# A nanobody against the flagellar secretion chaperone FliS

Target, FliS from Desulfitibacter: MNAKLNAYKKNQVNTVSKEKLVLMLYDGAIKYLNKSLEVIDNNNPSEAHNHLISSQDIIIGLMSGINFEVGKLGEDLFNLYEYMHHRLVEANTTKDKDIVEEVLNMVKELREAWVQIIGTQKLQPKPYQDREAPATVAINQ

Starting nanobody: QVQLQESGGGLVQAGGSLRLSCAVSGITSSILLEYWYRQAPGKQRELVAIILSGGTTFYADSAKGRFTISRDNTKNTVYLQMDNLKPEDTAVYYCNAQTLGRQYWGQGTQVTVSS

Structure prediction before any mutation:
Amino acid sequence: MNAKLNAYKKNQVNTVSKEKLVLMLYDGAIKYLNKSLEVIDNNNPSEAHNHLISSQDIIIGLMSGINFEVGKLGEDLFNLYEYMHHRLVEANTTKDKDIVEEVLNMVKELREAWVQIIGTQKLQPKPYQDREAPATVAINQ
Amino acid sequence: QVQLQESGGGLVQAGGSLRLSCAVSGITSSILLEYWYRQAPGKQRELVAIILSGGTTFYADSAKGRFTISRDNTKNTVYLQMDNLKPEDTAVYYCNAQTLGRQYWGQGTQVTVSS
């Protein structure tokens, strides 16, 4: 009991720290992707390159924070980031705004999902999480 | 065995500067992200600065314009240059390094800024 409780508390601290870190990285990616869109149209490929490189760096940083202990969700998120990274490399090679906009929209959707997770943990930590006894697997943990 | 060792903390007067170091040893995987956070007594941990493997950096609002994170890959060391220090910067400062799927933390170094 105490060992599992201590592990849970440690995971919550790490999760909160990672969630704020992840939000800063998403906001950074949105910023650099928007900057790249602004300068591609202005025929400034060197500046667009720099912003797209920073965006790729951010996606790699996001991959480092994935918790693979959550199983399929972790694998799906890693594959999504890997796809996004691949698309940004192609966007930088071709200076294709449609690809940049594709990834930008994906980052915005991911950011919104993480904001909901943070809000649920702070504002409403499952007000009746044992109402119908959640899946007994979670209780046995 | 992986170790992160912070150093460079101490007592400094307001308006002064300190340079923190985080020496990393024993990591066999590529470090993809490193950051500093701090914790003052009775407060939650606060993210201070982030540096990514490609050199991209981010700062908390409280650190922007005063603090600079940097990395020397030949020494496997991350630095936090802290200028124009204020009493509210008093905290234990911790570094963190992340590889794919793993995090490592240091033991922390105390920074005390007197008025």

The site is mostly helical. One stretch of the target offers Val13, Asn14 and the hydrophobic Leu21, Met24 and Leu25, and another offers Asp57, Ile58, Ile60, Gly61 and Ser64. The nanobody meets them with all three CDRs and part of its framework, and is numbered sequentially along its chain.

The structures and binding effects described here, however plausible, are computed and not measured. Each round modifies the best design so far, called the template, and every substitution is in the binder.

## Round 1: Ile50→Ala/Phe58→Met

The predicted binding outlook for Ile50→Ala/Phe58→Met is positive. In CDR2, Ala50 only grazes target Leu21 and Met24, against which isoleucine packed. Met58 keeps target Leu25 and Ile58 and trades Gly28 for Met24. Binder Thr56 gains target Ile58, while binder Leu33 loses target Gly61. A flexible chain may suit this hydrophobic patch better than a ring, but neither substitution is isolated. The pair becomes the template.

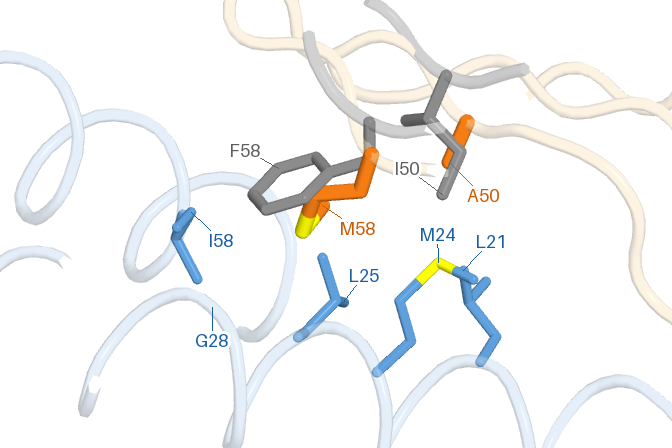
Phe58→Met and Ile50→Ala beside target Leu21, Met24, Leu25 and Ile58, with old side chains gray, new ones orange and target residues blue. Here and below, any dashes link polar atoms that lie close in one sampled model; a bond that most other predictions lack is treated as absent in the text.

## Round 2: Ser53→Thr/Leu100→Ala

With Ser53→Thr/Leu100→Ala, the modelled complex seems more loosely bound. CDR2 position 53 stays at the fringe of target Asp57 and Ile60. In CDR3, Ala100 gives up leucine's contact with target Phe78 and just brushes Ser64. Binder Leu32 also loses target Ile60. Either substitution could be responsible, and the template stands.

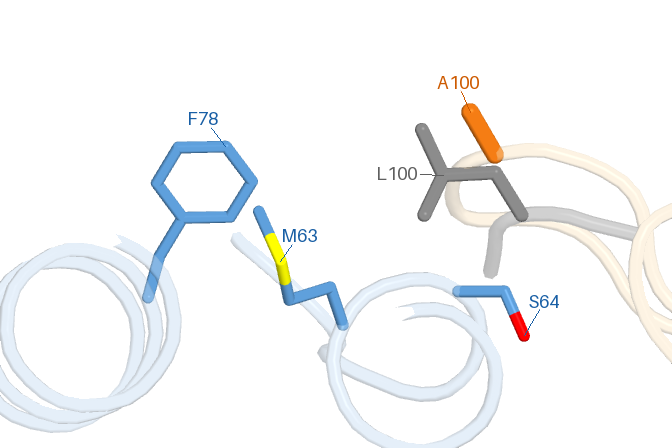
Leu100→Ala with target Met63, Ser64 and Phe78.

## Round 3: Leu33→Phe

When Leu33→Phe is introduced, the complex is predicted to be far weaker, and no reliable binding mode emerges. In the template, this CDR1 leucine rests against target Leu21. Phenylalanine is also hydrophobic, but its ring may be too bulky for the space. Leu33 stays.

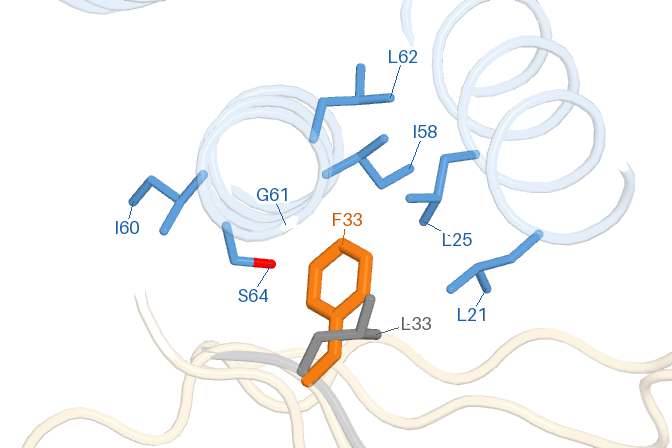
Leu33→Phe laid onto the earlier design's pose, with target Leu21, Leu25, Gly61 and their neighbours.

## Round 4: Leu33→Ile

If Leu33→Ile were made, predicted binding would probably be severely compromised, with the nanobody's placement left uncertain. Isoleucine has leucine's volume but branches nearer the backbone. Together with the phenylalanine result, this suggests that packing against target Leu21 depends on shape as well as hydrophobicity. The substitution is dropped.

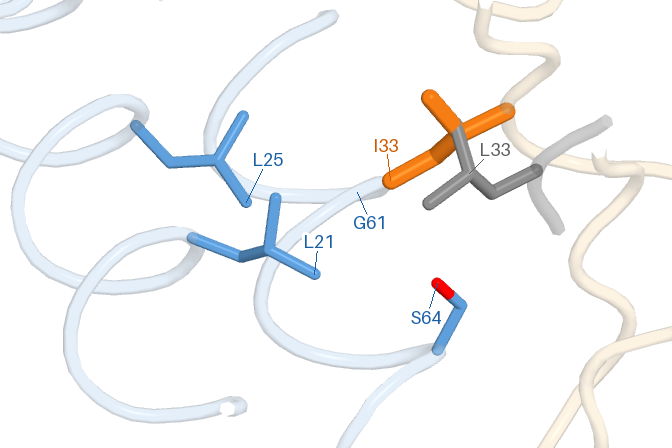
Leu33→Ile with target Leu21, Leu25, Gly61 and Ser64.

## Round 5: Tyr35→Phe

The predicted interface for Tyr35→Phe is far worse than the template's, and the model cannot settle on a pose. Tyr35 in CDR1 also leans on target Leu21. Only its hydroxyl is removed, and that group has no evident hydrogen bond to the target, so the contacts do not explain the loss. Tyrosine is retained.

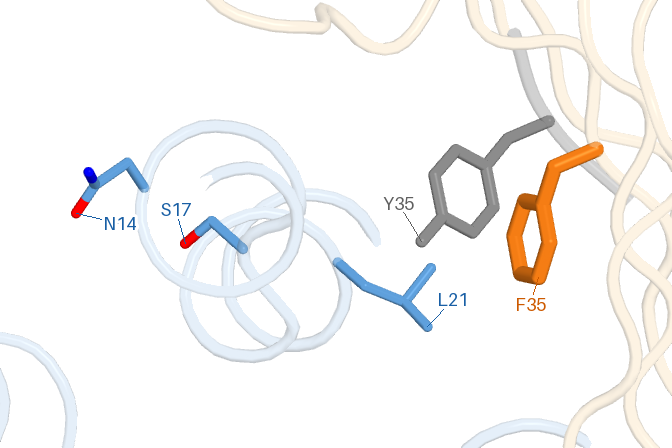
Tyr35→Phe with target Asn14, Ser17 and Leu21.

## Round 6: Tyr35→Asn/Leu52→Phe/Ser53→Tyr/Thr99→Glu

For Tyr35→Asn/Leu52→Phe/Ser53→Tyr/Thr99→Glu, the computed outlook is strongly negative, with no dependable pose. Asn35 removes the ring that met target Leu21, and Phe52 enlarges a CDR2 side chain seated against target Leu25, Asp57 and Ile58. Binder Ser53 and Thr99 had only marginal contacts. Disturbed hydrophobic packing is a plausible cause, though the effects cannot be separated. None is kept.

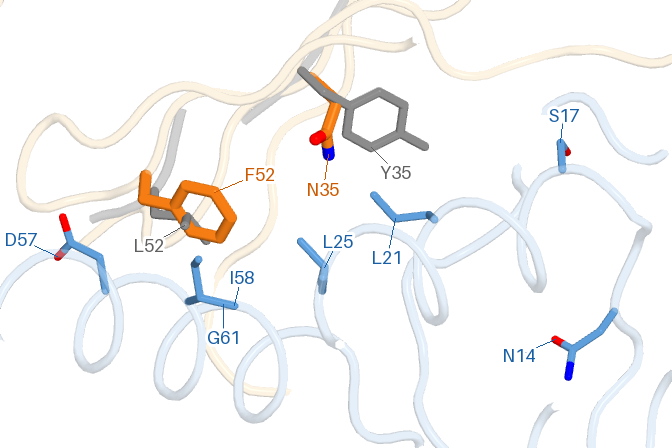
Leu52→Phe and Tyr35→Asn with target Leu21, Leu25, Asp57, Ile58 and nearby residues.

## Round 7: Met58→Tyr

With Met58→Tyr, the complex seems much more loosely bound in the prediction, and its arrangement is unresolved. Methionine lies against target Met24, Leu25 and Ile58. The starting phenylalanine was accommodated here, so a ring alone is an unlikely explanation. The added hydroxyl may be too long or too polar for the patch. The template is unchanged.

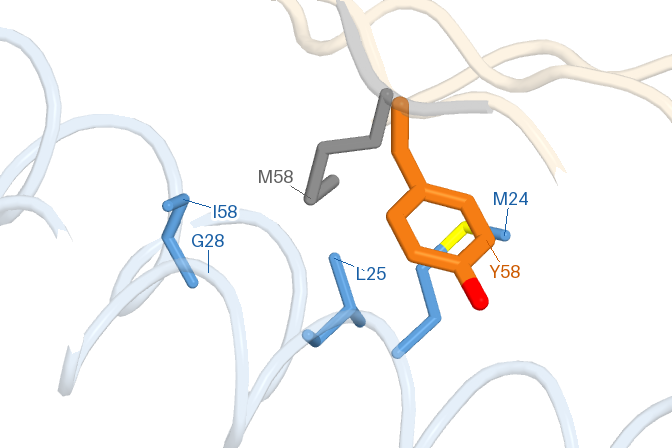
Met58→Tyr laid onto the earlier design's pose, with target Met24, Leu25, Gly28 and Ile58.

## Round 8: Gln103→Glu

When Gln103→Glu is introduced, the predicted complex is tighter. The CDR3 glutamine only skimmed target Asn14 and Lys18, whereas glutamate forms a salt bridge with Lys18. The two side chains are nearly the same size, so the charge likely supplies the gain. It comes despite lost framework contacts, binder Arg45 with target Val13 and binder Trp105 with target Lys10. Glu103 joins the template.

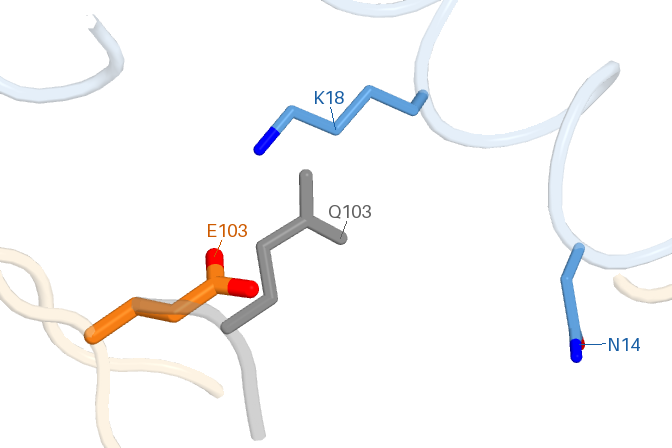
Gln103→Glu with target Asn14 and Lys18.

## Round 9: Leu52→Tyr/Gln98→Leu/Gly101→Ile/Glu103→Trp

If Leu52→Tyr/Gln98→Leu/Gly101→Ile/Glu103→Trp were made, modelled binding would probably be badly compromised, and no convincing pose is found. Leu98 cannot make glutamine's hydrogen bond to target Ser64, and Trp103 cannot form the salt bridge with target Lys18. Ile101 may strain a backbone that also bonded to Ser64, while Tyr52 adds bulk beside target Leu25. Any of these could matter, and all are discarded.

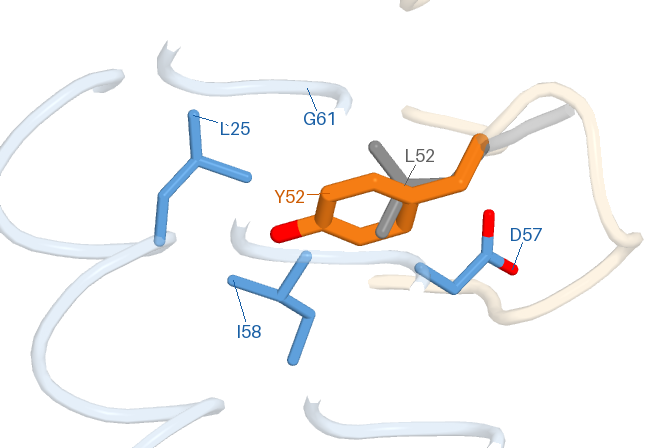
Leu52→Tyr laid onto the earlier design's pose, with target Leu25, Asp57, Ile58 and Gly61.

## Round 10: Leu52→Ser/Ser53→Thr/Tyr59→Phe/Leu100→Tyr

The computed interface for Leu52→Ser/Ser53→Thr/Tyr59→Phe/Leu100→Tyr falls far below the template's, with no trustworthy placement. Ser52 removes most of the side chain covering target Leu25 and Ile58. In this template, binder Ser53 hydrogen-bonds to target Asp57, Leu100 contacts target Met63 and Phe78, and Tyr59 scarcely reaches target Met24. Lost packing at position 52 is one possible cause among several. The template stands.

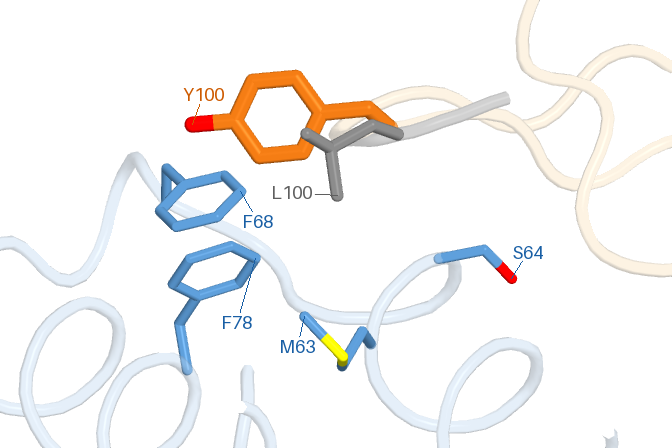
Leu100→Tyr laid onto the earlier design's pose, with target Met63, Ser64, Phe68 and Phe78.

## Round 11: Ala50→Pro/Leu52→Phe/Ser53→Glu/Gly55→Arg

The predicted outlook for Ala50→Pro/Leu52→Phe/Ser53→Glu/Gly55→Arg is strongly negative. The pose shifts and some contacts are gained: Pro50 meets target Met24, Phe52 reaches target Gly61, and Arg55 forms a salt bridge with target Asp57. However, binder positions 53 through 56 all lose their backbone hydrogen bonds to Asp57, and Glu53 puts a like charge beside it. One salt bridge apparently cannot replace that network. Nothing is carried forward.

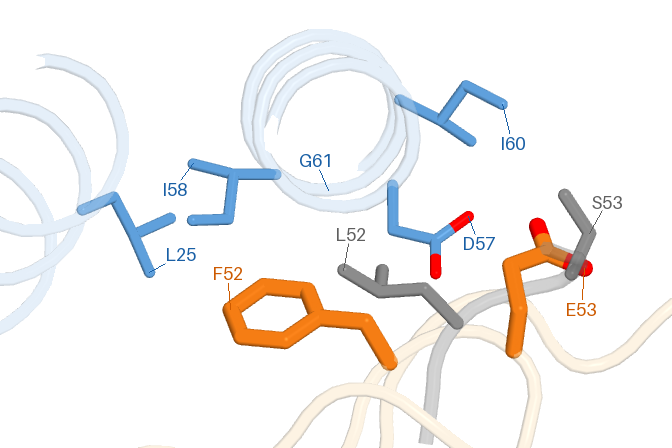
Leu52→Phe and Ser53→Glu with target Leu25, Asp57, Ile58, Ile60 and Gly61.

## Round 12: Leu100→Ala

With Leu100→Ala alone, the modelled complex seems about as tightly bound as before. Packing against target Met63 and Phe78 gives way to a faint touch on Ser64, so those contacts appear dispensable. This casts suspicion on Ser53→Thr in round 2, although the template has changed since then. With no gain, Leu100 stays.

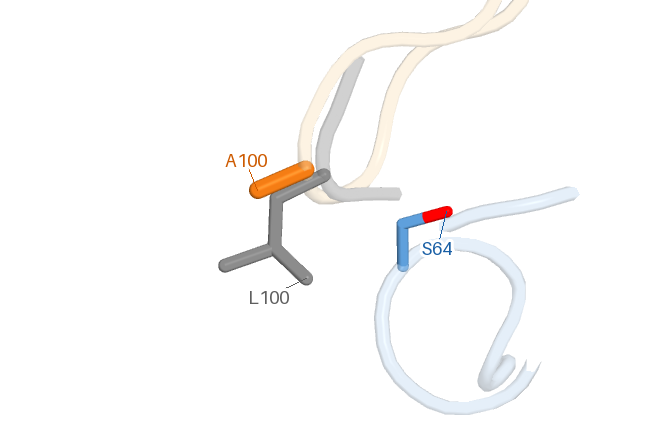
Leu100→Ala near target Ser64, with the old binder laid onto the new pose.

## Round 13: Gly54→Val

When Gly54→Val is introduced, the complex is predicted to be weaker. Valine keeps the backbone hydrogen bond to target Asp57 and adds side-chain contact with it. The pose shifts, bringing binder Thr56 against target Ser54. The contacts show no obvious penalty, but this CDR2 turn may need a backbone shape that glycine adopts more easily. Gly54 is retained.

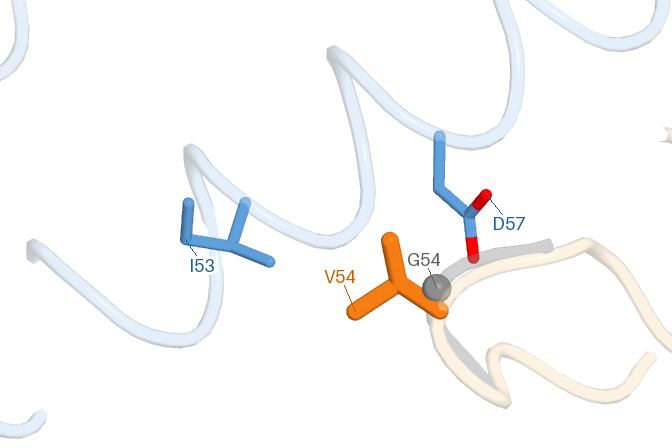
Gly54→Val with target Ile53 and Asp57.

## Round 14: Leu52→Trp/Leu100→Ile

If Leu52→Trp/Leu100→Ile were made, predicted binding would probably be greatly compromised, with no pose the model can support. Trp52 puts a double ring where leucine fitted against target Leu25, Asp57 and Ile58. Ile100 reshapes the contact with target Met63 and Phe78. Since position 100 tolerates alanine, tryptophan is the likelier cause, though it is not tested alone. Both are dropped.

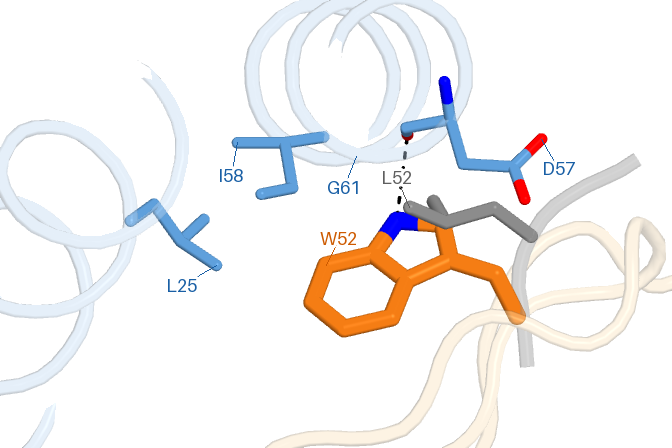
Leu52→Trp with target Leu25, Asp57, Ile58 and Gly61.

## Round 15: Met58→Gly

The modelled interface for Met58→Gly is much poorer than the template's, and the binding mode becomes uncertain. Glycine has no side chain to cover target Met24, Leu25 and Ile58, and may also loosen the binder's backbone. The position seems to need hydrophobic volume, and the template is unchanged.

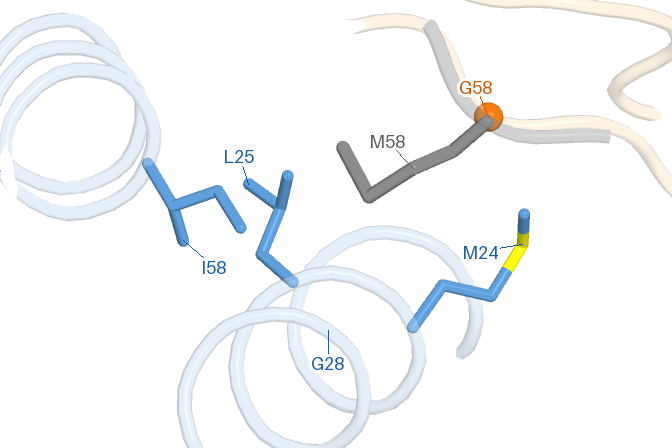
Met58→Gly with target Met24, Leu25, Gly28 and Ile58.

## Round 16: Met58→Leu

For Met58→Leu, the computed binding outlook is positive. Leucine contacts the same target residues, Met24, Leu25 and Ile58. Two hydrogen bonds appear elsewhere, from binder Thr56 to target Ser54 and from binder Gln98 to target Lys18. The more compact, less flexible side chain may fill the patch while letting the loops settle more favorably. Leu58 enters the template.

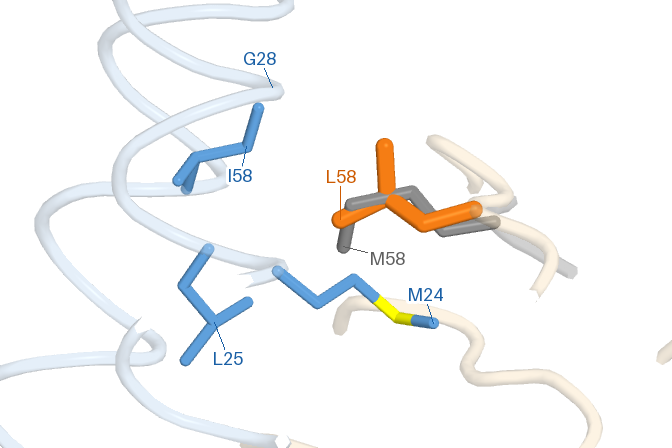
Met58→Leu with target Met24, Leu25, Gly28 and Ile58.

## Round 17: Leu32→Phe/Ala50→Ile/Leu58→Ile/Leu100→Arg

With Leu32→Phe/Ala50→Ile/Leu58→Ile/Leu100→Arg, the predicted complex seems more tightly bound. The pose shifts. In CDR1, Phe32 largely withdraws from target Ile60 and Ser64, while binder Ile31 moves onto both and onto Met63. The restored Ile50 packs against target Leu21, Met24 and Leu25, and binder Ile58 keeps leucine's partners. Position 100 exchanges its contact with target Phe78 for a hydrogen bond between its own backbone and that of Ser64.

Fuller hydrophobic coverage may explain the gain, but no single substitution can be credited. All four pass into the template.

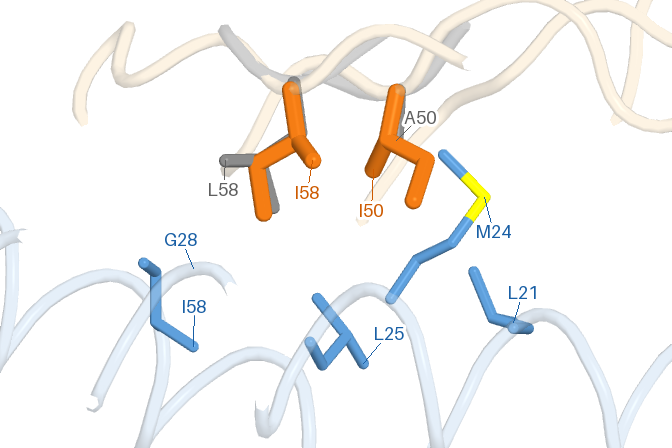
Leu58→Ile and Ala50→Ile with target Leu21, Met24, Leu25, Gly28 and Ile58.

## Round 18: Ile31→Val/Ile50→Met/Leu52→Asn/Ser53→Asn

When Ile31→Val/Ile50→Met/Leu52→Asn/Ser53→Asn is introduced, the computed complex is far weaker and lacks a credible pose. Val31 shortens the side chain lying on target Ile60, Met63 and Ser64, and Met50 reshapes the one on Leu21, Met24 and Leu25. Asn52 brings a polar amide to target Leu25 and Ile58, while binder Ser53 was only peripheral in this template. Disrupted packing is a reasonable inference, and the set is rejected.

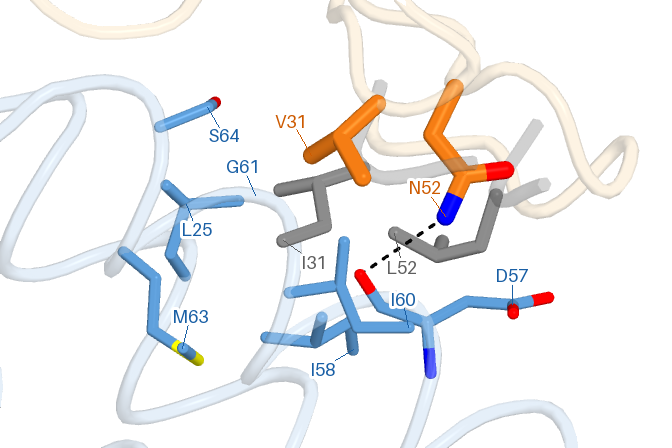
Leu52→Asn and Ile31→Val with target Leu25, Ile58, Ile60, Met63 and surrounding residues.

## The resulting design

The best design overall comes from round 17: QVQLQESGGGLVQAGGSLRLSCAVSGITSSIFLEYWYRQAPGKQRELVAIILSGGTTIYADSAKGRFTISRDNTKNTVYLQMDNLKPEDTAVYYCNAQTRGREYWGQGTQVTVSS

It differs from the start by Leu32→Phe/Phe58→Ile/Leu100→Arg/Gln103→Glu, with position 50 back at isoleucine. It is predicted to bind far better than the starting nanobody, and its interface is modelled with confidence.

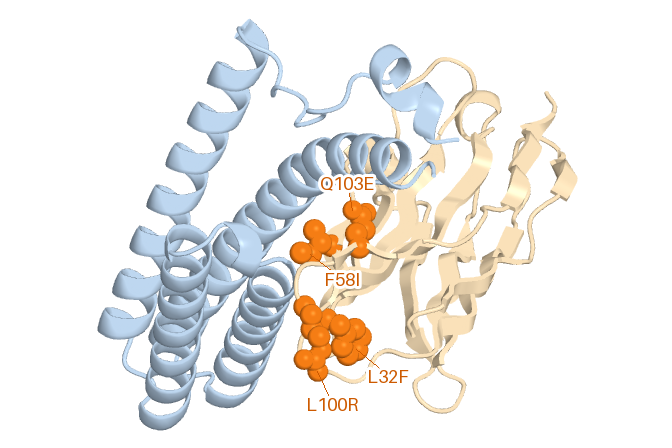
The whole final complex, with the target pale blue, the binder pale orange and side chains that differ from the start as orange spheres.

## What this target wants from a binder

The predictions favor closely fitted hydrophobic side chains over target Leu21, Met24, Leu25 and Ile58. Binder Leu33, Tyr35, Leu47, Ile50, Leu52 and Ile58 provide them, and Ile31 extends the coverage to target Ile60 and Met63. Position 33 prefers leucine and position 35 tyrosine, even over close relatives. Position 58 suits a medium aliphatic side chain. Every design that replaces Leu52 fares much worse, though each carries other substitutions too.

Two polar anchors flank this core. Target Asp57 takes hydrogen bonds from binder Gly54, Gly55 and Thr56, favoring small residues in that turn. Target Ser64 bonds to the binder's Gln98 side chain and the backbones of Arg100 and Gly101, and the side chain at position 100 appears fairly permissive. Glutamate at 103 is favored near target Lys18, although in the final pose it rests against target Asn14 without the earlier salt bridge.

The predictions argue against phenylalanine or isoleucine at binder position 33, tyrosine or glycine at 58, and valine at 54. More tentatively, they discourage large rings or polar residues at 52, and any added contact that costs the backbone hydrogen bonds to target Asp57.